An arginine on a helix, surrounded by acidic and polar neighbours, marked the site in this run. The target was an HTH LytTR-type domain-containing protein from Lactobacillus, possibly just one domain of it, and the binder was an antibody Fv. Every effect described here rests on a computed assessment of a predicted structure, and nothing was measured.

Target sequence: MQVEFKQDKQLKEDQLIIKAKKLTPEIEAALAFLEEKMAQKITVYQGSDVIILPLTSILFFETSDRHVWAHDREGSYLVKQTLRQLEANLPSDFDRASKSALVNCRQINAVKRSIMGCELGFTASYKKVFVSRRYYQTLISHLHEMR

Starting design: VH: QVQLQESGAELVRPGASVKLSCKASGYTSSKAIMNWVKQRPGQGLEWIGNIIPYYDDINYNQKFKDKATLTVDKSSNTAYIQLSSPTSEDSAVYYCTRLGGNKTYWGQGTTLTVSA VL: DIQLTQSPALMSASPGEKVTMTCSASSSIYNVYWYQQKPRSSPKPWIYLTSNLESGVPARFSGSGSGTSYSLTISSMEAEDAATYYCQQESETTSTFGGGTKLELK

This is the structural model for those sequences.
């Protein structure tokens, strides 16, 4: 396997690309290692504190009280961007659950349907997010593709 | 690296419906937000509306709700704006834009001229 | 809807002068974007997220602000800086441009 660096000053963000004829266990391990070391992060705020969180730790983003909040297992943090801005920049793992919520599909461990609507549960967390009818089919299709 | 290629200049008669296009190329998020912006000669910028193709989510500036129709062809990554019943006030440059990362990318603009 | 008011609408500056123009929002917003436009050209992204210069923008430009008050500053006017500058904000459902500040070389 040959390793090559190509500079492209027109890129918005740095990219890591592995080109191969076939996805092998060695390439999967290399991808996992690179993803961990290069994991995307987001700057969030709690009071006067500036906190850098890995995107993989985020369960969902939600609007509340005219602000956008990032949620992990431990707390909620102010995000100084709109959901629309976040959506344009986030990995494909994040989908809208509603006009007020973006969820990390890799963190969803339960989808509960009832006459009251659809509710998402997250791994090792009591937090819940409601799914609106507008976004339900897209979200469910995404979750199905990840299985 | 996003590139936005807009359709060429148009000259139309009043009332003749017109449809302008904007093709996005390069690496783009499937959840990209495509905007349309109008600028009349010697005047400022007006936001017309946007579309998020992944969700079929369309938002309009109230001023343009009865004038413009935004659509998209997801397979070709091409956004469209259709202007109904054009008048001389619709003569302008129409830009498509895309929010990519924290930056906005702009097409080259399409000049629409509606003859008197 | 959030309205953006740019002031002044028209200004002029001699080479070397400090230039400051403002963008005021009708209600609190997180950030503004600034664009430079010269005649017969499309707007060029200039400053994003209030204070970050786009690639190729000279270091004499800066942006600042928060809440309802934002500004673009040129520390020392150059002839090439004569242009119209627009500010923009984006909400969850809409986007708004200011009316522009035309900066002329004196």
């Amino acid at each position: 396997m040959q390793v090559e660096f190509k500079q492209d000053k027109q890129l918005k963000e740095d990219q890591l690309i592995i080109k191969a004829k076939k996805l092998t266990p060695e390439i999967e391990a290399a991808l996992a290692f690179l993803e961990e070391k290069m994991a995307q992060k987001i700057t969030v705020y709690q009071g006067s504190d500036v906190i850098i969180l890995p995107l993989t730790s985020i369960l969902f983003f939600e609007t509340s009280d005219r602000h956008v909040w990032a949620h992990d297992r431990e707390g909620s943090y102010l995000v100084k961007q709109t959901l629309r801005q976040l959506e344009a920049n986030l990995p494909s793992d994040f989908d809208r659950a509603s006009k007020s919520a973006l969820v990390n599909c890799r963190q969803i461990n339960a989808v509960k349907r009832s006459i009251m609507g659809c509710e998402l549960g997250f791994t090792a967390s009591y937090k819940k997010v409601f799914v609106s009818r507008r976004y339900y089919q897209t979200l469910i299709s995404h979750l199905h593709e990840m299985r | 690296q996003v590139q936005l290629q807009e359709s060429g200049a148009e000259l139309v008669r009043p009332g003749a419906s017109v449809k302008l296009s904007c093709k996005a190329s390069g690496y783009t998020s499937s959840k990209a937000i495509m905007n349309w912006v109008k600028q009349r000669p010697g005047q400022g910028l007006e936001w017309i509306g946007n579309i998020i193709p992944y969700y079929d989510d369309i938002n309009y500036n109230q001023k343009f709700k009865d004038k413009a129709t935004l659509t998209v062809d997801k397979s070709s990554n091409t956004a469209y704006i259709q202007l109904s019943s054009p008048t001389s006030e619709d003569s302008a440059v129409y830009y498509c834009t895309r929010l990519g990362g924290n930056k906005t990318y702009w097409g080259q603009g399409t000049t629409l001229t509606v003859s008197a | 809807d959030i309205q953006l008011t740019q002031s002044p609408a028209l200004m002029s500056a001699s080479p070397g002068e400090k230039v400051t123009m403002t963008c005021s929002a009708s209600s609190s917003i997180y950030n503004v974007y600034w664009y430079q436009q010269k005649p017969r050209s499309s707007p060029k992204p200039w400053i994003y997220l209030t204070s970050n210069l786009e690639s190729g923008v000279p270091a004499r430009f800066s942006g600042s602000g928060s809440g309802t008050s934002y500004s673009l500053t040129i520390s020392s006017m150059e002839a090439e800086d004569a242009a119209t500058y627009y500010c923009q904000q984006e909400s969850e459902t809409t986007s708004t441009f200011g009316g522009g500040t035309k900066l002329e070389l004196k």

Numbering runs sequentially along each chain. H: and L: mark the binder's heavy and light chains, and unprefixed residues belong to the target. That arginine was R84, and both chains touched it at the outset. Each step was compared with the baseline, the best design so far.

## Step 1

We began with H:K103R in CDR-H3, and the predicted effect was positive. Neither lysine nor arginine held a steady target contact, so the contacts do not explain the gain. Elsewhere, L:Y30 gained a hydrogen bond to the V68 backbone, while two light-chain backbone bonds to R84 disappeared. This became the baseline.

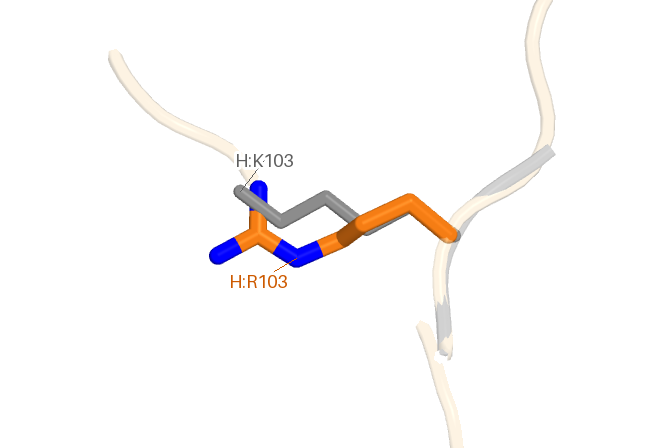
H:K103R, with the old side chain gray and the new one orange; target residues, blue in these close-ups, are too distant to appear. Only one of the repeated predictions is pictured each time, with dashes for its possible hydrogen bonds; only those that persist from model to model count as bonds in the text.

## Step 2

With L:S51K and L:E92Y together, the modelled interface deteriorated sharply, leaving no reliable pose. L:S51 had made no steady contact. L:E92, in CDR-L3, had hydrogen-bonded to the backbone of L83 and R84 and formed a salt bridge with R96. Losing that carboxylate is the likelier cause, though the changes were not separated.

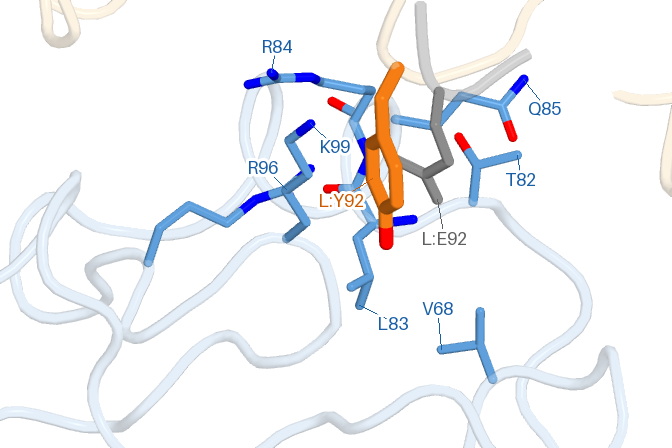
L:E92Y laid onto the earlier pose, near L83, R84 and R96.

## Step 3

L:Y30R, in CDR-L1, had a strongly negative predicted effect. The tyrosine had rested against K80, Q81 and T82 and bonded to the backbone of R66 and V68. The variant could not be placed confidently, perhaps because a long, positive side chain sits badly near K80 and R66.

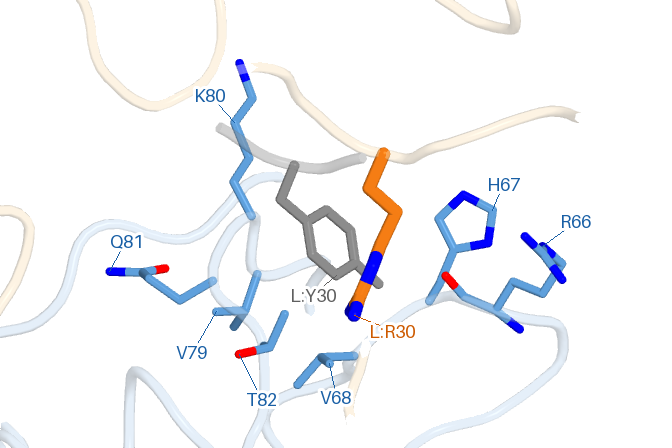
L:Y30R beside R66, V68, K80, Q81 and T82.

## Step 4

H:K31S, in CDR-H1, was expected to give a far weaker binder. The lysine had paired with D95 and hydrogen-bonded to the backbone of S92 and F94. Serine has neither the reach nor the charge for that job, which probably explains why no dependable pose emerged.

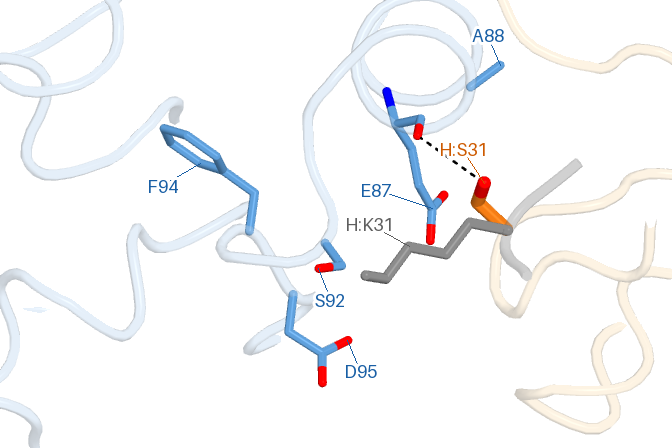
H:K31S near S92, F94 and D95.

## Step 5

After H:Y54A in CDR-H2, the modelled interface deteriorated. The tyrosine had hydrogen-bonded to D95 and packed against D95 and T138, whereas alanine only grazed T138. The salt bridge from H:D57 to R134 also went. This position seems to need a side chain that reaches D95.

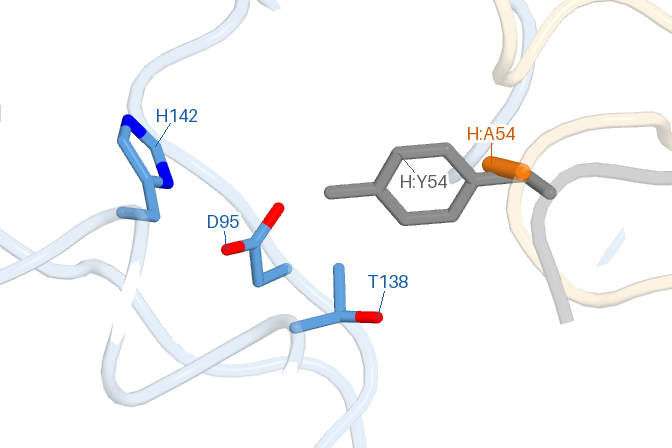
H:Y54A beside D95, T138 and H142.

## Step 6

For H:N102P with L:Y30Q, the predicted effect was negative. Proline in CDR-H3 gave up the asparagine's hydrogen bond to Q81 and only brushed N89. Glutamine traded the tyrosine's packing and backbone bonds for glancing contacts. Either change could have been responsible.

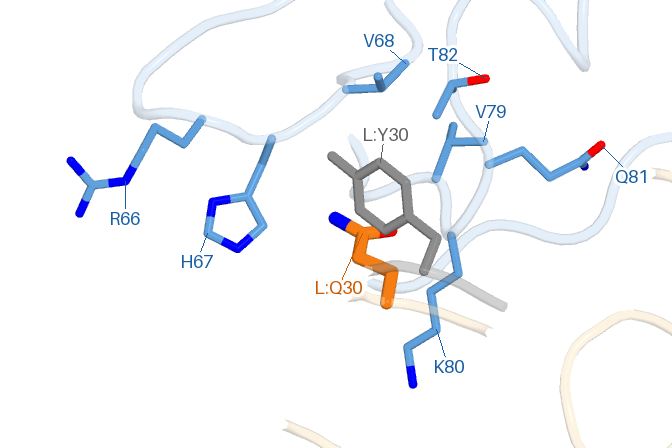
L:Y30Q among R66, V68, K80 and Q81.

## Step 7

L:N31G and L:Y33A produced what was expected to be a weaker binder. Both original side chains had hydrogen-bonded to Q85, and L:N31 also to the K80 backbone. Neither small replacement kept a steady contact, so stripping Q85 of both partners may have been the cost.

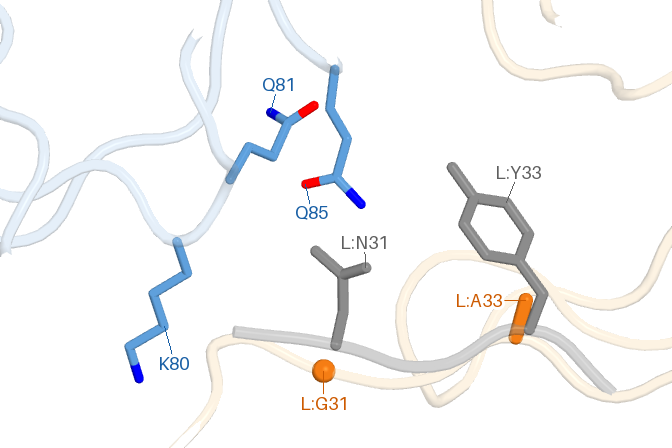
L:N31G and L:Y33A facing K80, Q81 and Q85.

## Step 8

Next came H:Y55H, H:G101S and L:E92Q, and the modelled interface deteriorated badly, with no trustworthy pose. H:Y55, in CDR-H2, had packed against E87, R96, Y135 and T138, and H:G101 had shared a backbone bond with A88. Histidine is a smaller ring, and glutamine cannot form the salt bridge with R96. The blame cannot be divided among the three.

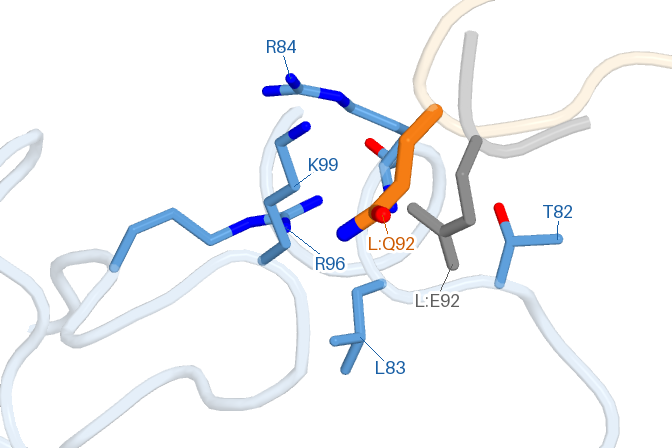
L:E92Q laid onto the earlier pose, near L83, R84 and R96.

## Step 9

H:Y55P with H:G100A had a negative predicted effect. Proline packed against R134 and Y135 but lost the tyrosine's hydrogen bonds to E87 and the R96 backbone. H:Y54 also lost its bond to D95. Since H:G100 had only grazed A88, the tyrosine is the more plausible loss.

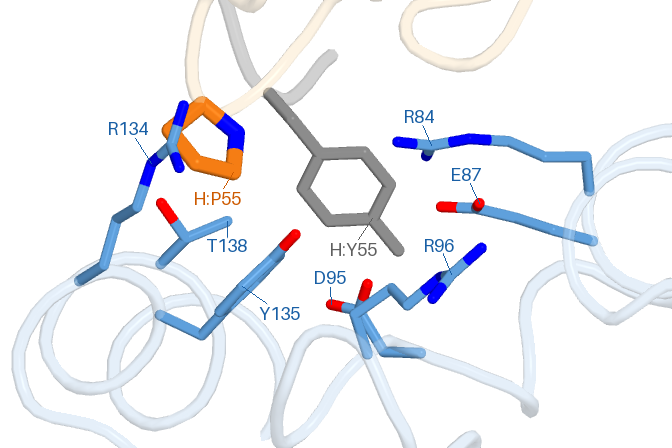
H:Y55P among E87, R96, R134 and Y135.

## Step 10

With H:I52T and H:G101N, the modelled interface improved. In CDR-H2, isoleucine had simply packed against R84, whereas threonine hydrogen-bonded to it, and H:N50 now did too. The backbone bond at H:101 moved from A88 to N89. A hydroxyl plausibly suits the arginine's polar tip, although neither change was tested alone. Both were carried forward.

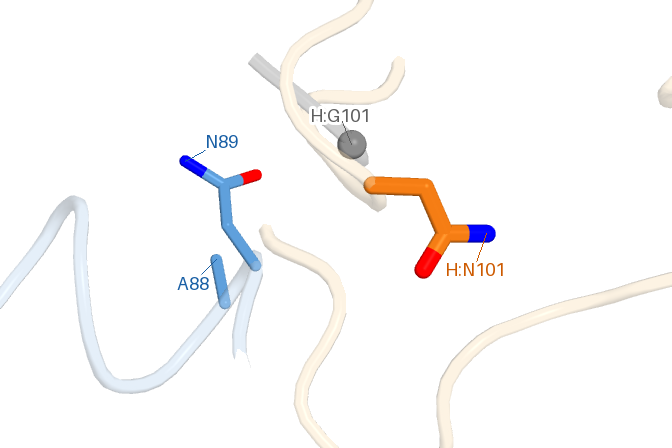
H:G101N beside A88 and N89.

## Step 11

L:Y30A with L:Y33M was expected to make a stronger binder. Alanine kept only the packing against Q81, and methionine gave up the hydrogen bond to Q85, so the contacts offer no explanation. We did learn that neither tyrosine was indispensable, which suggests that step 3 had more to do with the incoming arginine. The pair joined the baseline.

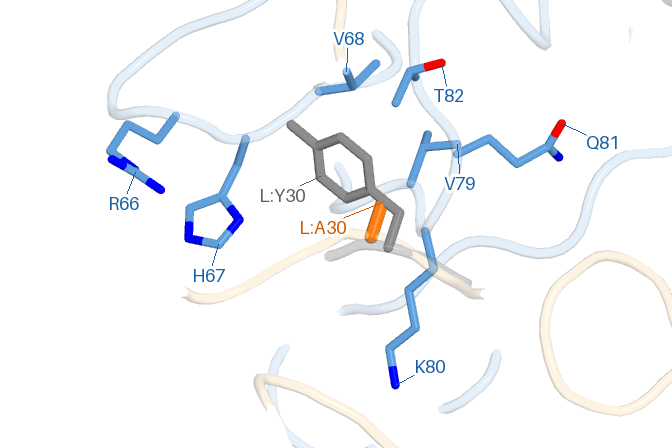
L:Y30A near R66, K80, Q81 and T82.

## Step 12

The predicted effect of H:Y55H with L:E92V was severely negative. No convincing pose remained. As in step 8, both residues contacting R96 from these positions had been replaced, and valine could supply neither the glutamate's charge nor its side-chain hydrogen bonds. Their separate contributions stayed unresolved.

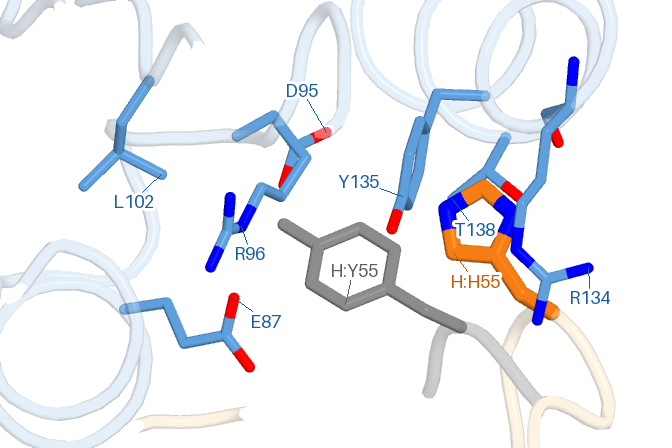
H:Y55H laid onto the earlier pose, among E87, R96, Y135 and T138.

## Step 13

H:T52A, H:L99I and H:N101Q left the modelled interface about the same. Alanine lost the hydrogen bond to R84, isoleucine only skimmed A88, and glutamine kept the backbone bond to N89. The threonine's bond was apparently dispensable in this combination. The baseline stayed as it was.

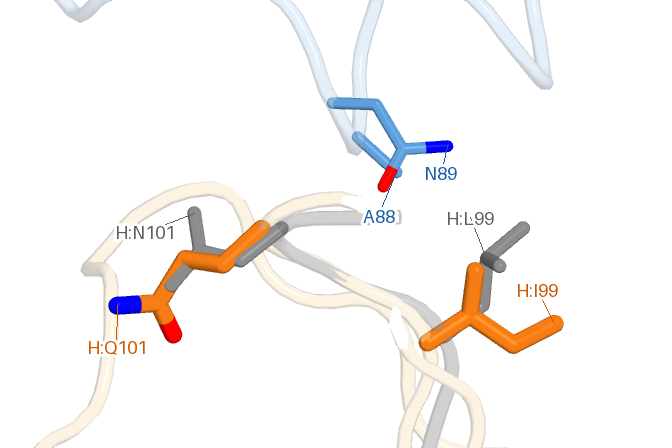
H:N101Q and H:L99I beside A88 and N89.

## Step 14

H:N59W, H:G100L and L:E90L together had a positive predicted effect. The two heavy-chain positions made only light contact, before and after. In CDR-L3, the glutamate had hardly met T82 and Q85, but leucine packed against R84 and Q85 and bonded to T82 through its backbone. H:T52 also gained a bond to E87. Leucine may suit the nonpolar stems of those target side chains, though it cannot be credited alone. All three were kept.

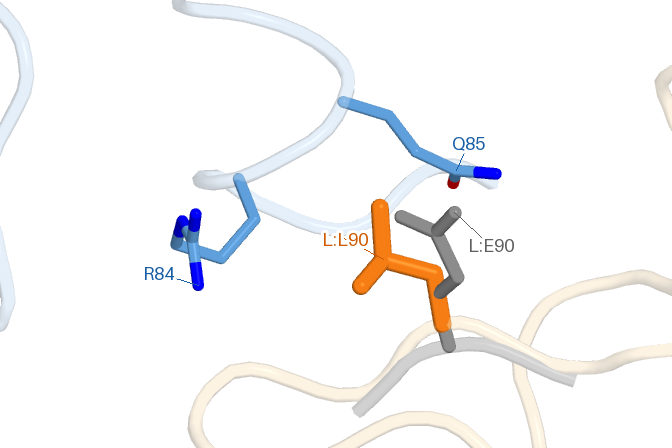
L:E90L beside R84 and Q85, with the old binder laid onto the new pose.

## Step 15

For H:Y54R, the predicted effect was roughly neutral. Arginine kept the packing against T138 and formed a salt bridge with D95, while H:K31 lost its own bridge to that aspartate. One ion pair seems to have replaced another. The baseline kept its tyrosine.

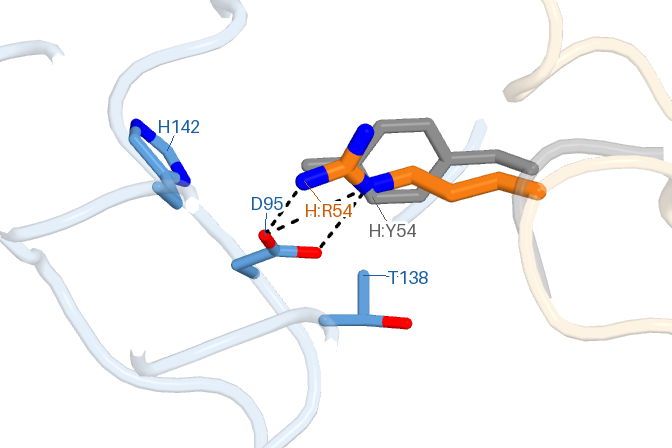
H:Y54R beside D95, T138 and H142.

## Step 16

When H:Y27D was combined with H:Y55W, the modelled interface deteriorated. The aspartate lost a faint contact with E28 in CDR-H1. Tryptophan packed against the same four residues as tyrosine and bonded to E87, but lost the hydrogen bond to the R96 backbone. That bond may matter more than extra ring area, though H:Y27D could share the blame.

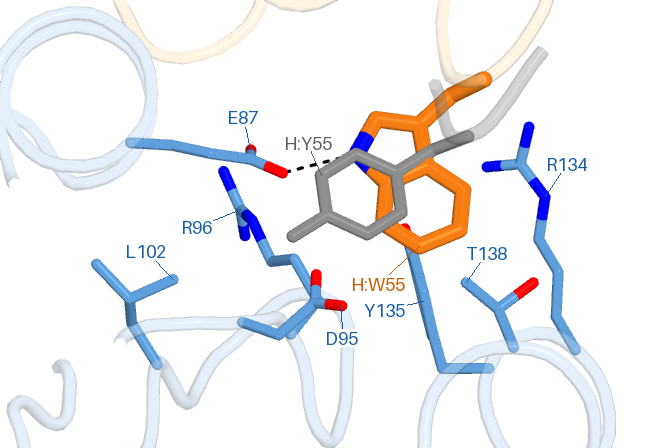
H:Y55W among E87, R96, Y135 and T138.

## Step 17

H:I33W with H:N101L was expected to yield a much weaker binder. Tryptophan in CDR-H1 still packed against R84 and bonded to E87, but both residues at H:33 and H:101 lost their contact with A88. H:T52 lost its bonds to R84 and E87. The bulky ring may have crowded the centre of the site, although it was not tested alone.

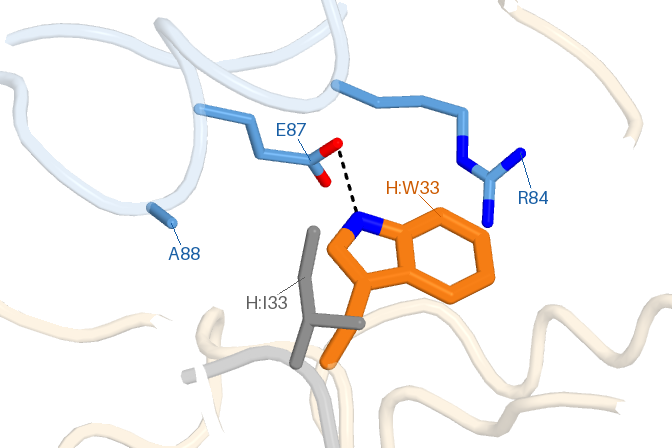
H:I33W beside R84, E87 and A88.

## What the predictions favor

The best design came from step 14. It carried H:I52T, H:N59W, H:G100L, H:G101N, H:K103R, L:Y30A, L:Y33M and L:E90L. Its modelled interface was confident, and it was expected to be a far stronger binder than the start.

Final design: VH: QVQLQESGAELVRPGASVKLSCKASGYTSSKAIMNWVKQRPGQGLEWIGNITPYYDDIWYNQKFKDKATLTVDKSSNTAYIQLSSPTSEDSAVYYCTRLLNNRTYWGQGTTLTVSA VL: DIQLTQSPALMSASPGEKVTMTCSASSSIANVMWYQQKPRSSPKPWIYLTSNLESGVPARFSGSGSGTSYSLTISSMEAEDAATYYCQQLSETTSTFGGGTKLELK

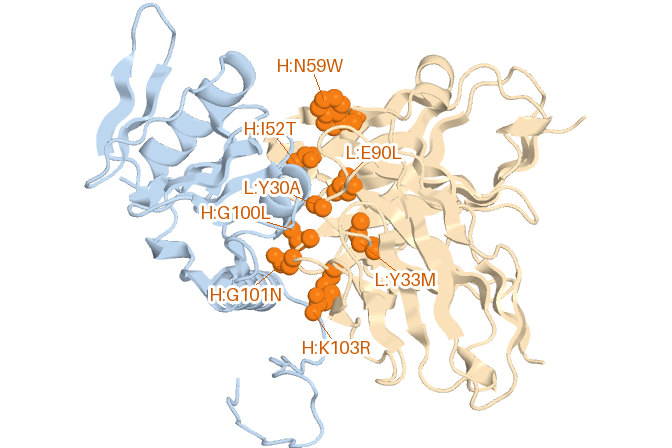
The whole final complex, with the target pale blue, the binder pale orange and the changed side chains as orange spheres.

The predictions favor a lysine at H:31 reaching D95 and the nearby backbone, and a long hydrogen-bond donor, tyrosine or arginine, at H:54. They also favor tyrosine at H:55 and glutamate at L:92, both engaging R96. Every variant replacing either fared worse, though always alongside other changes.

Around R84, the favored arrangement combined compact nonpolar side chains at H:33 and L:90 with small polar ones at H:50 and H:52. CDR-H3 met A88 and N89 largely through its backbone, and L:N31 supplied a partner for Q85.

The changes to avoid on their own were arginine at L:30, serine at H:31 and alanine at H:54. On the evidence of combined changes, the predictions also argue against a bulky ring at H:33 and against removing both hydrogen-bond partners of Q85.